The problem here is mixed chemistry. A binder must cover a greasy patch of strands and loops while also satisfying the polar and charged groups of the helices beside it. The target is the chemotaxis phosphatase CheX-like domain-containing protein from Bacillota; CheX proteins help switch off the signal that steers bacterial swimming. The binder is a minibinder of 83 residues.

Everything below is computed: a structure prediction model's own scoring of the interface stands in for binding, and nothing was measured in a lab.

Target sequence: MKTEQDIKKYDVLPGHVFVAALLDSVEQMSGFVLNEVQNDPESMPDHEIIGAMVLQGENAMLLTLETNKNSAAPLVSFMTGIETEALDAELLNDGITELINMVGGSARARLEATNYKFFLSVPFTLVGEGVKIVVKKRTDCFISRLVCDEIDVMLRVYKL

Starting design, the first reference: GFNASLSKKGKIYVYRKDKKLTKPYLEYLKLQKKEAQELLKIFKKNGVLSLDDFIDVRKKYAPEYKKIEKKLEKEEKKKKKKK

Computed backbone of the complex, before any changes:
């Protein structure tokens, strides 16, 4: 009931739940406090790393976290205790998939009693210069950019 | 664990799973792995991955997903019966 009113605030997708989950997860793991920015996320530079998780359920969704090496490194460094200079691509990718898994787990508890309930799935990472998931002109999609001094991450939720 | 790579400029990594999961959840993870491998093939072929690719690949496995999701829902209800 309370969750249904929260979902209706966003009408199409429960994006604010995933934003809150990301903010909480990052702060709990690292102490970084991210803030939602109003900038046009579609004018951001190309990303190098996309963490992705398919959220299985009646209203299936795709959760993504998009970032670059420079933003991922401080997060993963705090998560692992490994210095940023010692992080390789595999460690960065593993850290991003662990972060998205935490975000998914946190959001799942909030959405369990709603039409957006889901089961966690295996996350994966797409890596490469200019990597992106292409969407058609009209797609049910939630977008939020979350930043602090060291970190810049774009969170997206797509209806599947 | 599972690890996937692209032929040129990108990689798909699949999160390493816990070894002590329930049988239905292990079946679910195997299906997810197959889905990821098909997405990798599409990415290697086209150099890009689209939202429609996710939708199309899921349609292929939709009957299997529905079966497994019912089993997973049963397990979730059992876990919540602490109250």
């Amino acid at each position: 009931m309370k969750t249904e009113q929260d979902i209706k605030k966003y009408d199409v997708l429960p994006g604010h739940v995933f934003v809150a989950a990301l903010l909480d997860s990052v702060e709990q793991m690292s102490g970084f406090v991210l803030n939602e920015v109003q900038n046009d996320p579609e004018s951001m530079p190309d990303h190098e790393i996309i963490g992705a998780m398919v959220l299985q359920g009646e209203n299936a969704m795709l959760l993504t976290l998009e970032t670059n090496k420079n933003s991922a490194a401080p997060l993963v460094s705090f998560m692992t205790g490994i210095e940023t200079e010692a992080l390789d691509a595999e460690l960065l990718n593993d850290g991003i998939t662990e972060l998205i898994n935490m975000v998914g787990g946190s959001a799942r508890a909030r959405l369990e009693a709603t039409n957006y309930k889901f089961f966690l799935s295996v996350p994966f990472t797409l890596v490469g210069e200019g990597v992106k998931i292409v969407v058609k002109k009209r797609t049910d999609c939630f977008i939020s950019r979350l930043v602090c001094d060291e970190i810049d991450v774009m969170l997206r939720v797509y209806k599947l | 664990g599972f690890n996937a790579s692209l032929s040129k400029k990108g990689k798909i990594y699949v999160y390493r799973k816990d070894k002590k999961l329930t049988k239905p959840y292990l079946e679910y993870l195997k299906l997810q792995k197959k889905e990821a491998q098909e997405l990798l093939k599409i990415f290697k072929k086209n150099g890009v991955l689209s939202l429609d690719d996710f939708i199309d690949v899921r349609k292929k496995y939709a009957p299997e997903y529905k079966k497994i999701e019912k089993k997973l829902e049963k397990e979730e209800k059992k876990k919540k019966k602490k109250k």

On the target, F124, L126, I133 and V134 supply much of the nonpolar surface. Q56 and S121 are polar, E90, D94 and E112 are acidic, and R108 is basic. Each round changes the reference, meaning the best design so far, and a variant replaces it only if the prediction improves.

## Round 1: V14A/E69D

In the binder's first helix, V14 has no steady contact with the target. In its third helix, E69 lightly meets the target's Q56, G57 and F119. What happens when both side chains are trimmed by V14A/E69D?

Result: The modelled interaction stays about level, and the reference is kept. A14 now grazes the target's N101, D69 loses its light contacts, and the binder's L51 no longer rests against T139. Neither original side chain does much here, which probably explains the small effect.

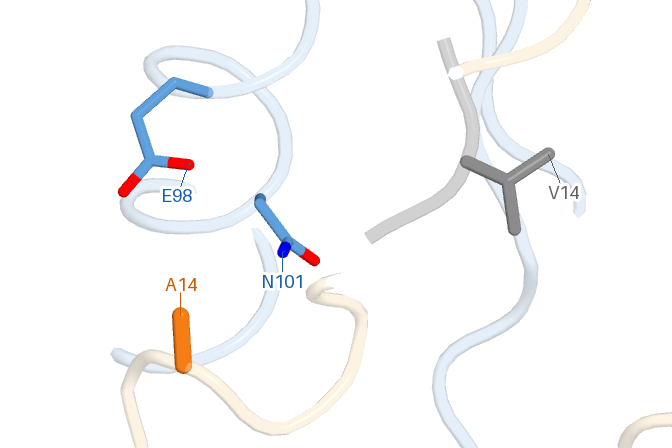
Close-up of V14A near the target's E98 and N101, with the old side chain gray, the new one orange and the target's residues blue. Each close-up shows one of several predicted models, with close polar atoms joined by dashes; the text counts only contacts that most of the models share.

## Round 2: D52W/F54R

Both positions lie in the binder's third helix. D52 lightly meets the target's K136, while F54 sits among V54, L62, F124 and I133. Can this region take a large aromatic at 52 and a positive charge at 54?

Result: The modelled interface deteriorates badly, so the reference stays. The model finds no dependable placement, so the new contacts can't be read. One likely factor is R54, which brings charge to a nonpolar pocket, though D52W may share the blame.

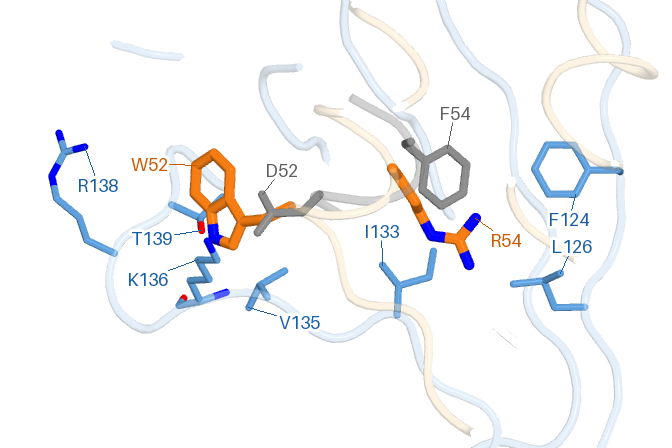
Close-up of F54R and D52W, with the variant laid onto the earlier design's pose, near the target's F124, I133 and K136.

## Round 3: S50I/K80Y

S50, in the loop before the binder's third helix, rests against the target's V134. K80, near the far end of that helix, has no steady contact. Does a greasier residue at 50, paired with an aromatic at 80, help?

Result: The modelled interaction gets weaker, and the reference is unchanged. The placement is again unreliable. Isoleucine is bulkier than serine and may crowd the loop, but the contacts can't confirm this or separate the two substitutions.

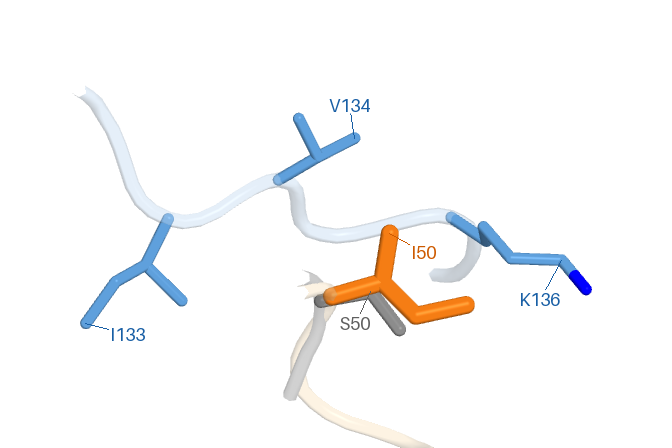
Close-up of S50I near the target's I133, V134 and K136.

## Round 4: L51A/F54Q

L51 begins the binder's third helix. Its backbone pairs with that of the target's V134, and its side chain lies against V135, T139, Y158 and L160. F54 still fills the pocket of V54, L62, F124 and I133. How much do these two nonpolar side chains matter?

Result: The modelled interface is far poorer, and the reference stands. No trustworthy pose emerges. Both substitutions remove nonpolar surface, and glutamine is also polar, so a loss of greasy contact is the likely cause; the share owed to each is unknown.

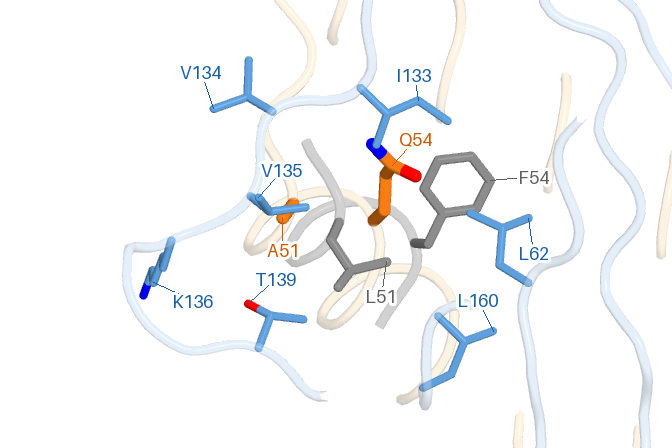
Close-up of L51A and F54Q, with the variant laid onto the earlier design's pose, near the target's V134, V135 and L160.

## Round 5: K11A/Y25A

K11, in the binder's first helix, has no steady contact. Y25, in the second, hydrogen-bonds to the backbone of the target's L120. Would you give up that bond by making K11A/Y25A?

Result: The modelled interaction gets stronger, and this variant becomes the reference. A25 touches nothing steadily, but A11 lightly meets V122 and the binder's V14 now rests against L120. A small, uncharged residue at 11 may let the first helix settle closer, though the two substitutions are not separated.

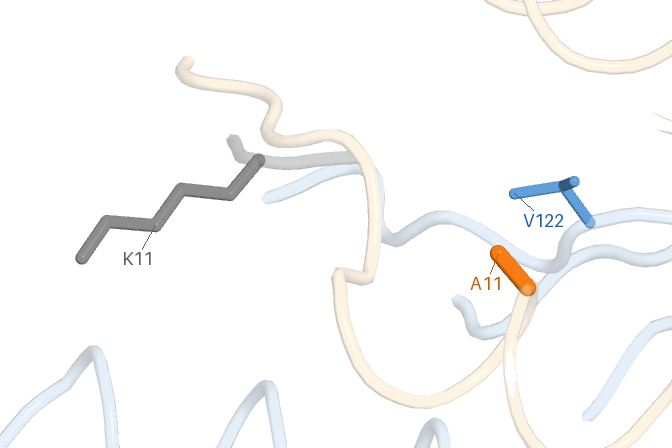
Close-up of K11A, with the old binder laid onto the new pose, near the target's V122.

## Round 6: L29I/L40Y

Both leucines sit in the binder's second helix. L29 only grazes the target's V122, while L40 lies against F124. Can L29 change shape while L40 becomes tyrosine?

Result: The modelled interface deteriorates sharply, and the reference stays. The pose is not dependable enough to show what replaces the old contacts. Tyrosine adds bulk and a polar hydroxyl beside F124, a plausible source of trouble, but L29I can't be ruled out.

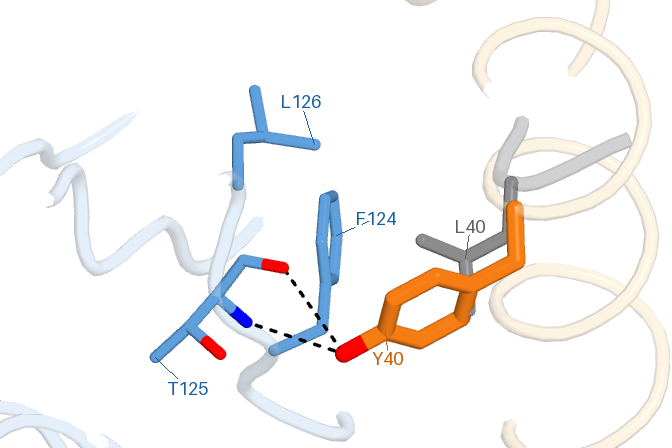
Close-up of L40Y near the target's F124, T125 and L126.

## Round 7: N3M/A11I/Q32L/E35Q

N3, in the binder's first strand, pairs backbone to backbone with the target's V127, and A11 grazes V122. In the second helix, Q32 hydrogen-bonds to the backbone of L120 and rests on S121, while E35 hydrogen-bonds to Q56. Do three greasier residues and one neutral one improve the fit?

Result: The modelled interaction weakens, leaving the reference in place. M3 leans on E98 without the strand pairing, and I11 has no steady contact. L32 covers S121 and V122, while Q35 keeps its bond to Q56. The binder's Y65 loses its own bond to Q56. Leucine's side chain cannot hydrogen-bond, which may be part of the cost.

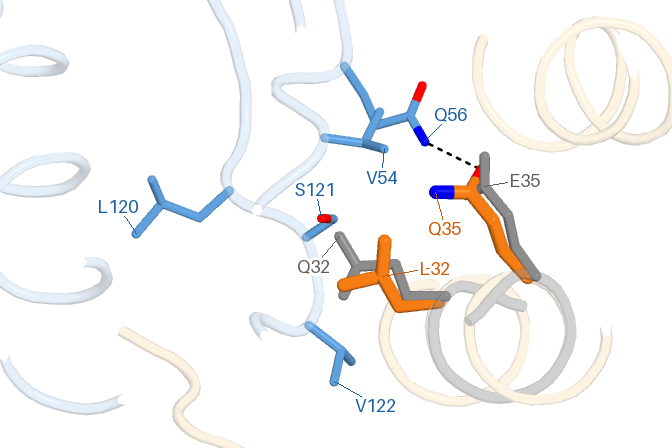
Close-up of Q32L and E35Q near the target's Q56, L120, S121 and V122.

## Round 8: F2I/E35D/A36M/F43I

F2, near the binder's start, rests on the target's G128 and V131. In the second helix, E35 bonds to Q56, A36 meets F124, and F43 sits against L126 and V131. Can isoleucine stand in for two phenylalanines while 35 shortens and 36 grows?

Result: The modelled interface becomes much worse, and the reference holds. The whole pose shifts. I2 only brushes V131, D35 and I43 lose steady contact, and M36 still meets F124. The binder's E76 gains a salt bridge with R108, but L6, L40 and S50 lose contacts. The smaller, non-aromatic side chains probably cover less surface, though four changes are mixed together.

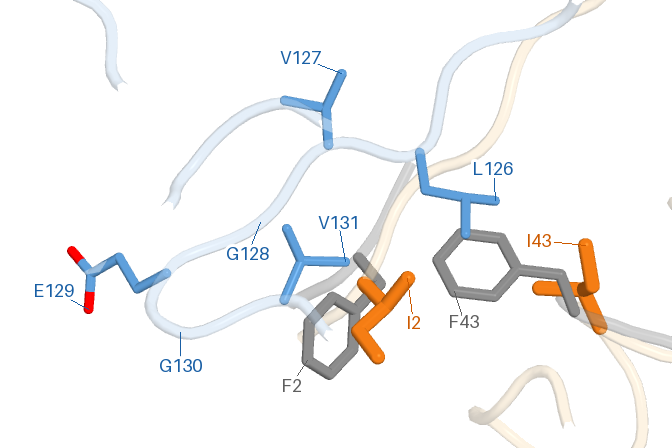
Close-up of F2I and F43I near the target's L126, G128 and V131.

## Round 9: A4L/F43Y

A4, in the binder's first strand, lightly touches the target's T125 and L126. F43 rests against L126 and V131. What if 4 grows and 43 stays aromatic but gains a hydroxyl?

Result: The modelled interaction is far weaker, so nothing carries forward. No reliable placement is found. Tyrosine's polar hydroxyl may suit the nonpolar L126 and V131 poorly, but A4L could equally be responsible.

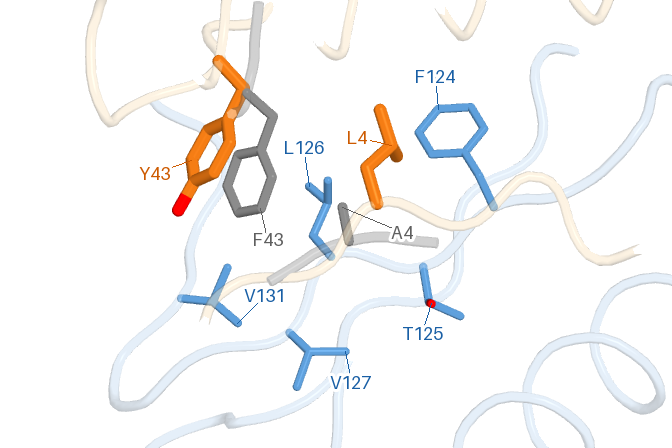
Close-up of A4L and F43Y near the target's T125, L126 and V131.

## Round 10: V14Q/A36V

V14 now lies against the target's L120, and A36 against F124. Does it pay to make 14 polar and 36 slightly larger?

Result: The modelled interface improves, and the variant becomes the reference. Q14 hydrogen-bonds to R108 while still covering L120, and V36 keeps its place on F124. Elsewhere in the binder, D52 forms a salt bridge with K136, while L39 loses its firm contact with F124. Glutamine can bond where valine cannot, and valine offers more nonpolar surface than alanine; either may contribute.

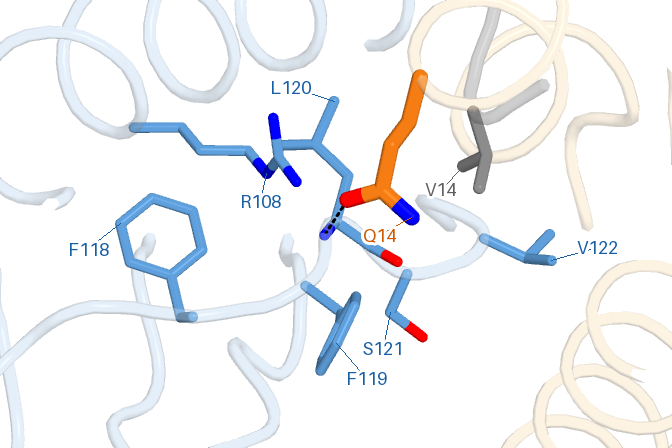
Close-up of V14Q near the target's R108, L120 and V122.

## Round 11: L29M/L39P/L49P/E76K

In the binder's second helix, L29 and L39 lightly touch the target's V122 and F124. L49, in the following loop, covers L126 and pairs backbone to backbone with V134. E76, in the third helix, forms a salt bridge with R108. Can the design absorb two prolines and a reversed charge?

Result: The modelled interaction gets much weaker, and the reference remains. M29 and P39 have no steady contact, yet P49 keeps its pairing and also meets I133, while K76 switches to a salt bridge with E112. Proline tends to disrupt helices, so L39P is a reasonable suspect, not a proven one.

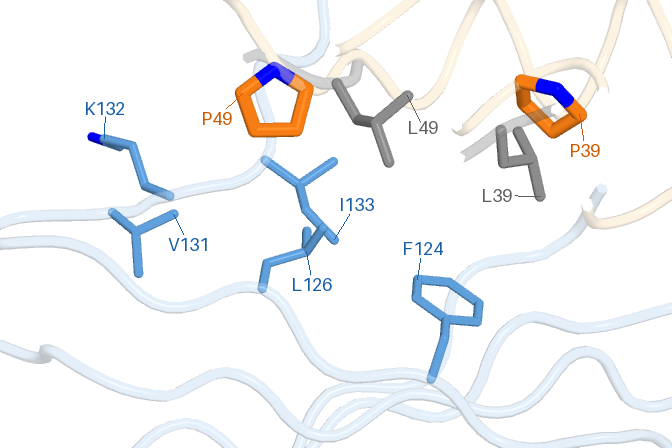
Close-up of L49P and L39P near the target's F124, L126 and I133.

## Round 12: F2M/E76K

F2 rests on the target's G128 and V131, and E76 has its salt bridge with R108. What does replacing both do?

Result: The modelled interface is practically unchanged, so the reference is kept. M2 retains both of F2's contacts, while K76 holds nothing steadily. The binder's S7 also loses its hydrogen bond to T97. Methionine, like phenylalanine, is large and nonpolar, which may be why 2 accepts it.

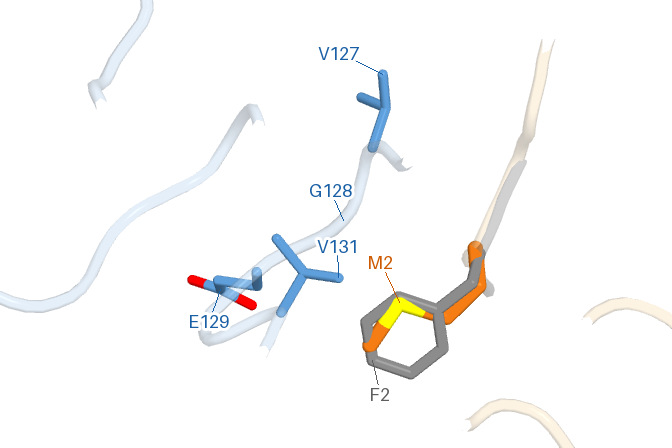
Close-up of F2M near the target's V127, G128 and V131.

## Round 13: F2W/L6I/Q14L/Q32W

F2 covers the target's G128 and V131, and L6, in the first strand, covers V122. Q14 bonds to R108 and lies along L120; Q32 bonds to the backbone of L120 and rests on S121. Is more nonpolar bulk a good trade for the two glutamines?

Result: The modelled interaction drops far below the reference, which stays. W2 moves to V122, I6 only grazes F124, and L14 has no steady contact. W32 bonds to the backbone of V122 and covers its side chain, but the binder's S7 loses its backbone pairing with P123. Tryptophan's bulk may force these rearrangements, though no single substitution can be blamed.

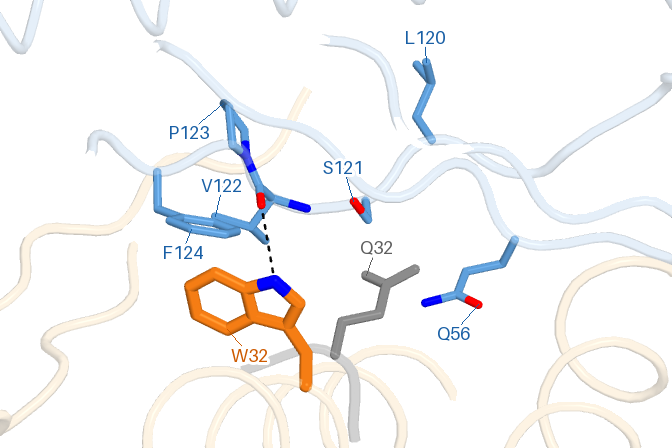
Close-up of Q32W near the target's L120, S121 and V122.

## Round 14: L39S/E69H

L39 lightly touches the target's F124, and E69 lightly touches Q56 and F119. Could a small polar residue at 39 and an aromatic ring at 69 do better?

Result: The modelled interface deteriorates, and the reference stands. S39 loses its touch, yet H69 rests more firmly on Q56 and F119, and the binder's Y28 and Q32 gain hydrogen bonds to the target's backbone. S7 loses its bond to T97. On balance, the contacts don't explain the decline.

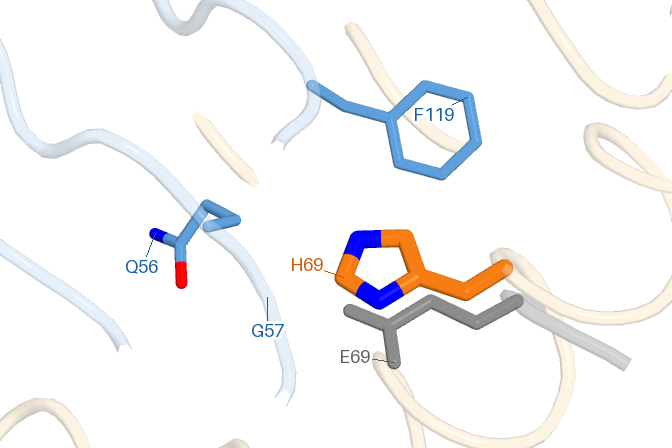
Close-up of E69H near the target's Q56, G57 and F119.

## Round 15: S5K/S7N/K17R/K20M

S5, in the binder's first strand, bonds to the target's T125 through both backbone and side chain. S7, just after it, bonds to T97, lies against T97 and P123, and pairs with P123's backbone. K17 and K20 have no steady contacts. What do longer side chains at 5 and 7 bring?

Result: The modelled interaction strengthens, and this variant becomes the reference. K5 keeps its backbone pairing and adds salt bridges with E90 and D94. N7 keeps its bonds to T97 and P123. R17 and M20 still touch nothing steadily, while Q14 now bonds to the backbone of N101. Opposite charges at 5 offer a likely reason, but the four substitutions arrive together.

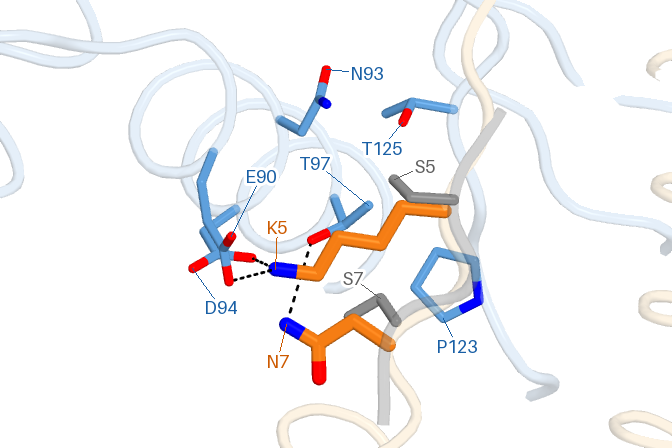
Close-up of S7N and S5K near the target's E90, D94, T97 and T125.

## Round 16: Q32S/E76D

Q32 now rests on the target's S121 and V122 and bonds to V122's backbone. E76 has salt bridges with R108 and K117, touches F119, and lies close to the like-charged E112. Can both side chains be shortened?

Result: The modelled interface collapses to a far poorer one, and the reference stays. With no dependable pose, the new contacts are unknown. The shorter side chains may simply fail to reach their partners, but which loss matters more is unresolved.

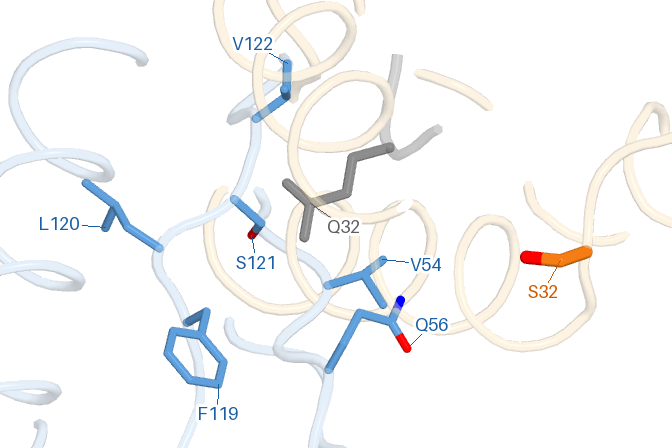
Close-up of Q32S, with the variant laid onto the earlier design's pose, near the target's Q56, S121 and V122.

## Round 17: L6E/R58F

L6 covers the target's V122. R58, in the binder's third helix, bonds to Q56 and lies along Q56, A60 and L160. What if 6 gains a charge and 58 loses one?

Result: The modelled interaction weakens, and the reference is retained. E6 finds no steady partner. F58 still covers Q56 and A60 but gives up the hydrogen bond and L160. A charged residue facing nonpolar V122 is a likely handicap, with R58F a possible second one.

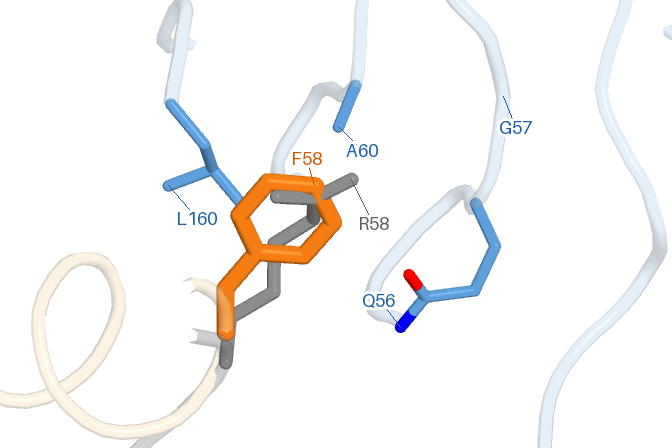
Close-up of R58F near the target's Q56, A60 and L160.

## The final design

The round 15 variant is the overall best, and its interface is predicted to be far better than the starting design's. It carries K11A/Y25A, V14Q/A36V and S5K/S7N/K17R/K20M.

Final design: GFNAKLNKKGAIYQYRRDKMLTKPALEYLKLQKKEVQELLKIFKKNGVLSLDDFIDVRKKYAPEYKKIEKKLEKEEKKKKKKK

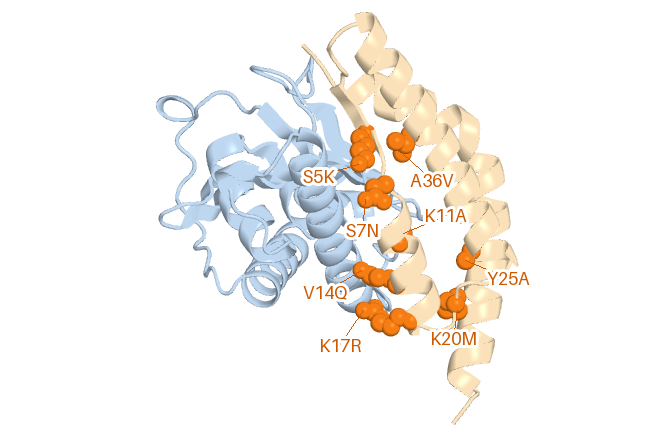
The whole final complex, with the target pale blue, the binder pale orange and the side chains that differ from the start shown as orange spheres.

## What this target wants from a binder

The predictions favor a nonpolar core. F54 fills the pocket of V54, L62, F124 and I133, and both polar replacements come with steep losses. F43 suits L126 and V131 better than the isoleucine or tyrosine variants do. Leucines at 40 and 51 and valine at 36 extend this surface, while L6 covers V122. Position 2 seems more tolerant, since methionine holds level there alongside E76K. Every one of these tests includes a companion substitution, so the lessons are leanings, not proofs.

Around that core, polar residues need partners. Glutamine at 32 can bond to the target's backbone near L120 and V122, and the leucine, tryptophan and serine variants all fare worse. Glutamine at 14 and lysine at 5 appear in improved designs, the latter facing acidic E90 and D94. R58 reaches Q56 while lying along nonpolar neighbors. Not every polar contact is precious, however: the design improves without Y25's hydrogen bond, and losing E76's salt bridge in round 12 costs little.

What to avoid, on this evidence, is charge or added polarity against the nonpolar pocket, proline within the second helix, and extra bulk where the fit is already close. A small residue at 11 also looks safer than a large one.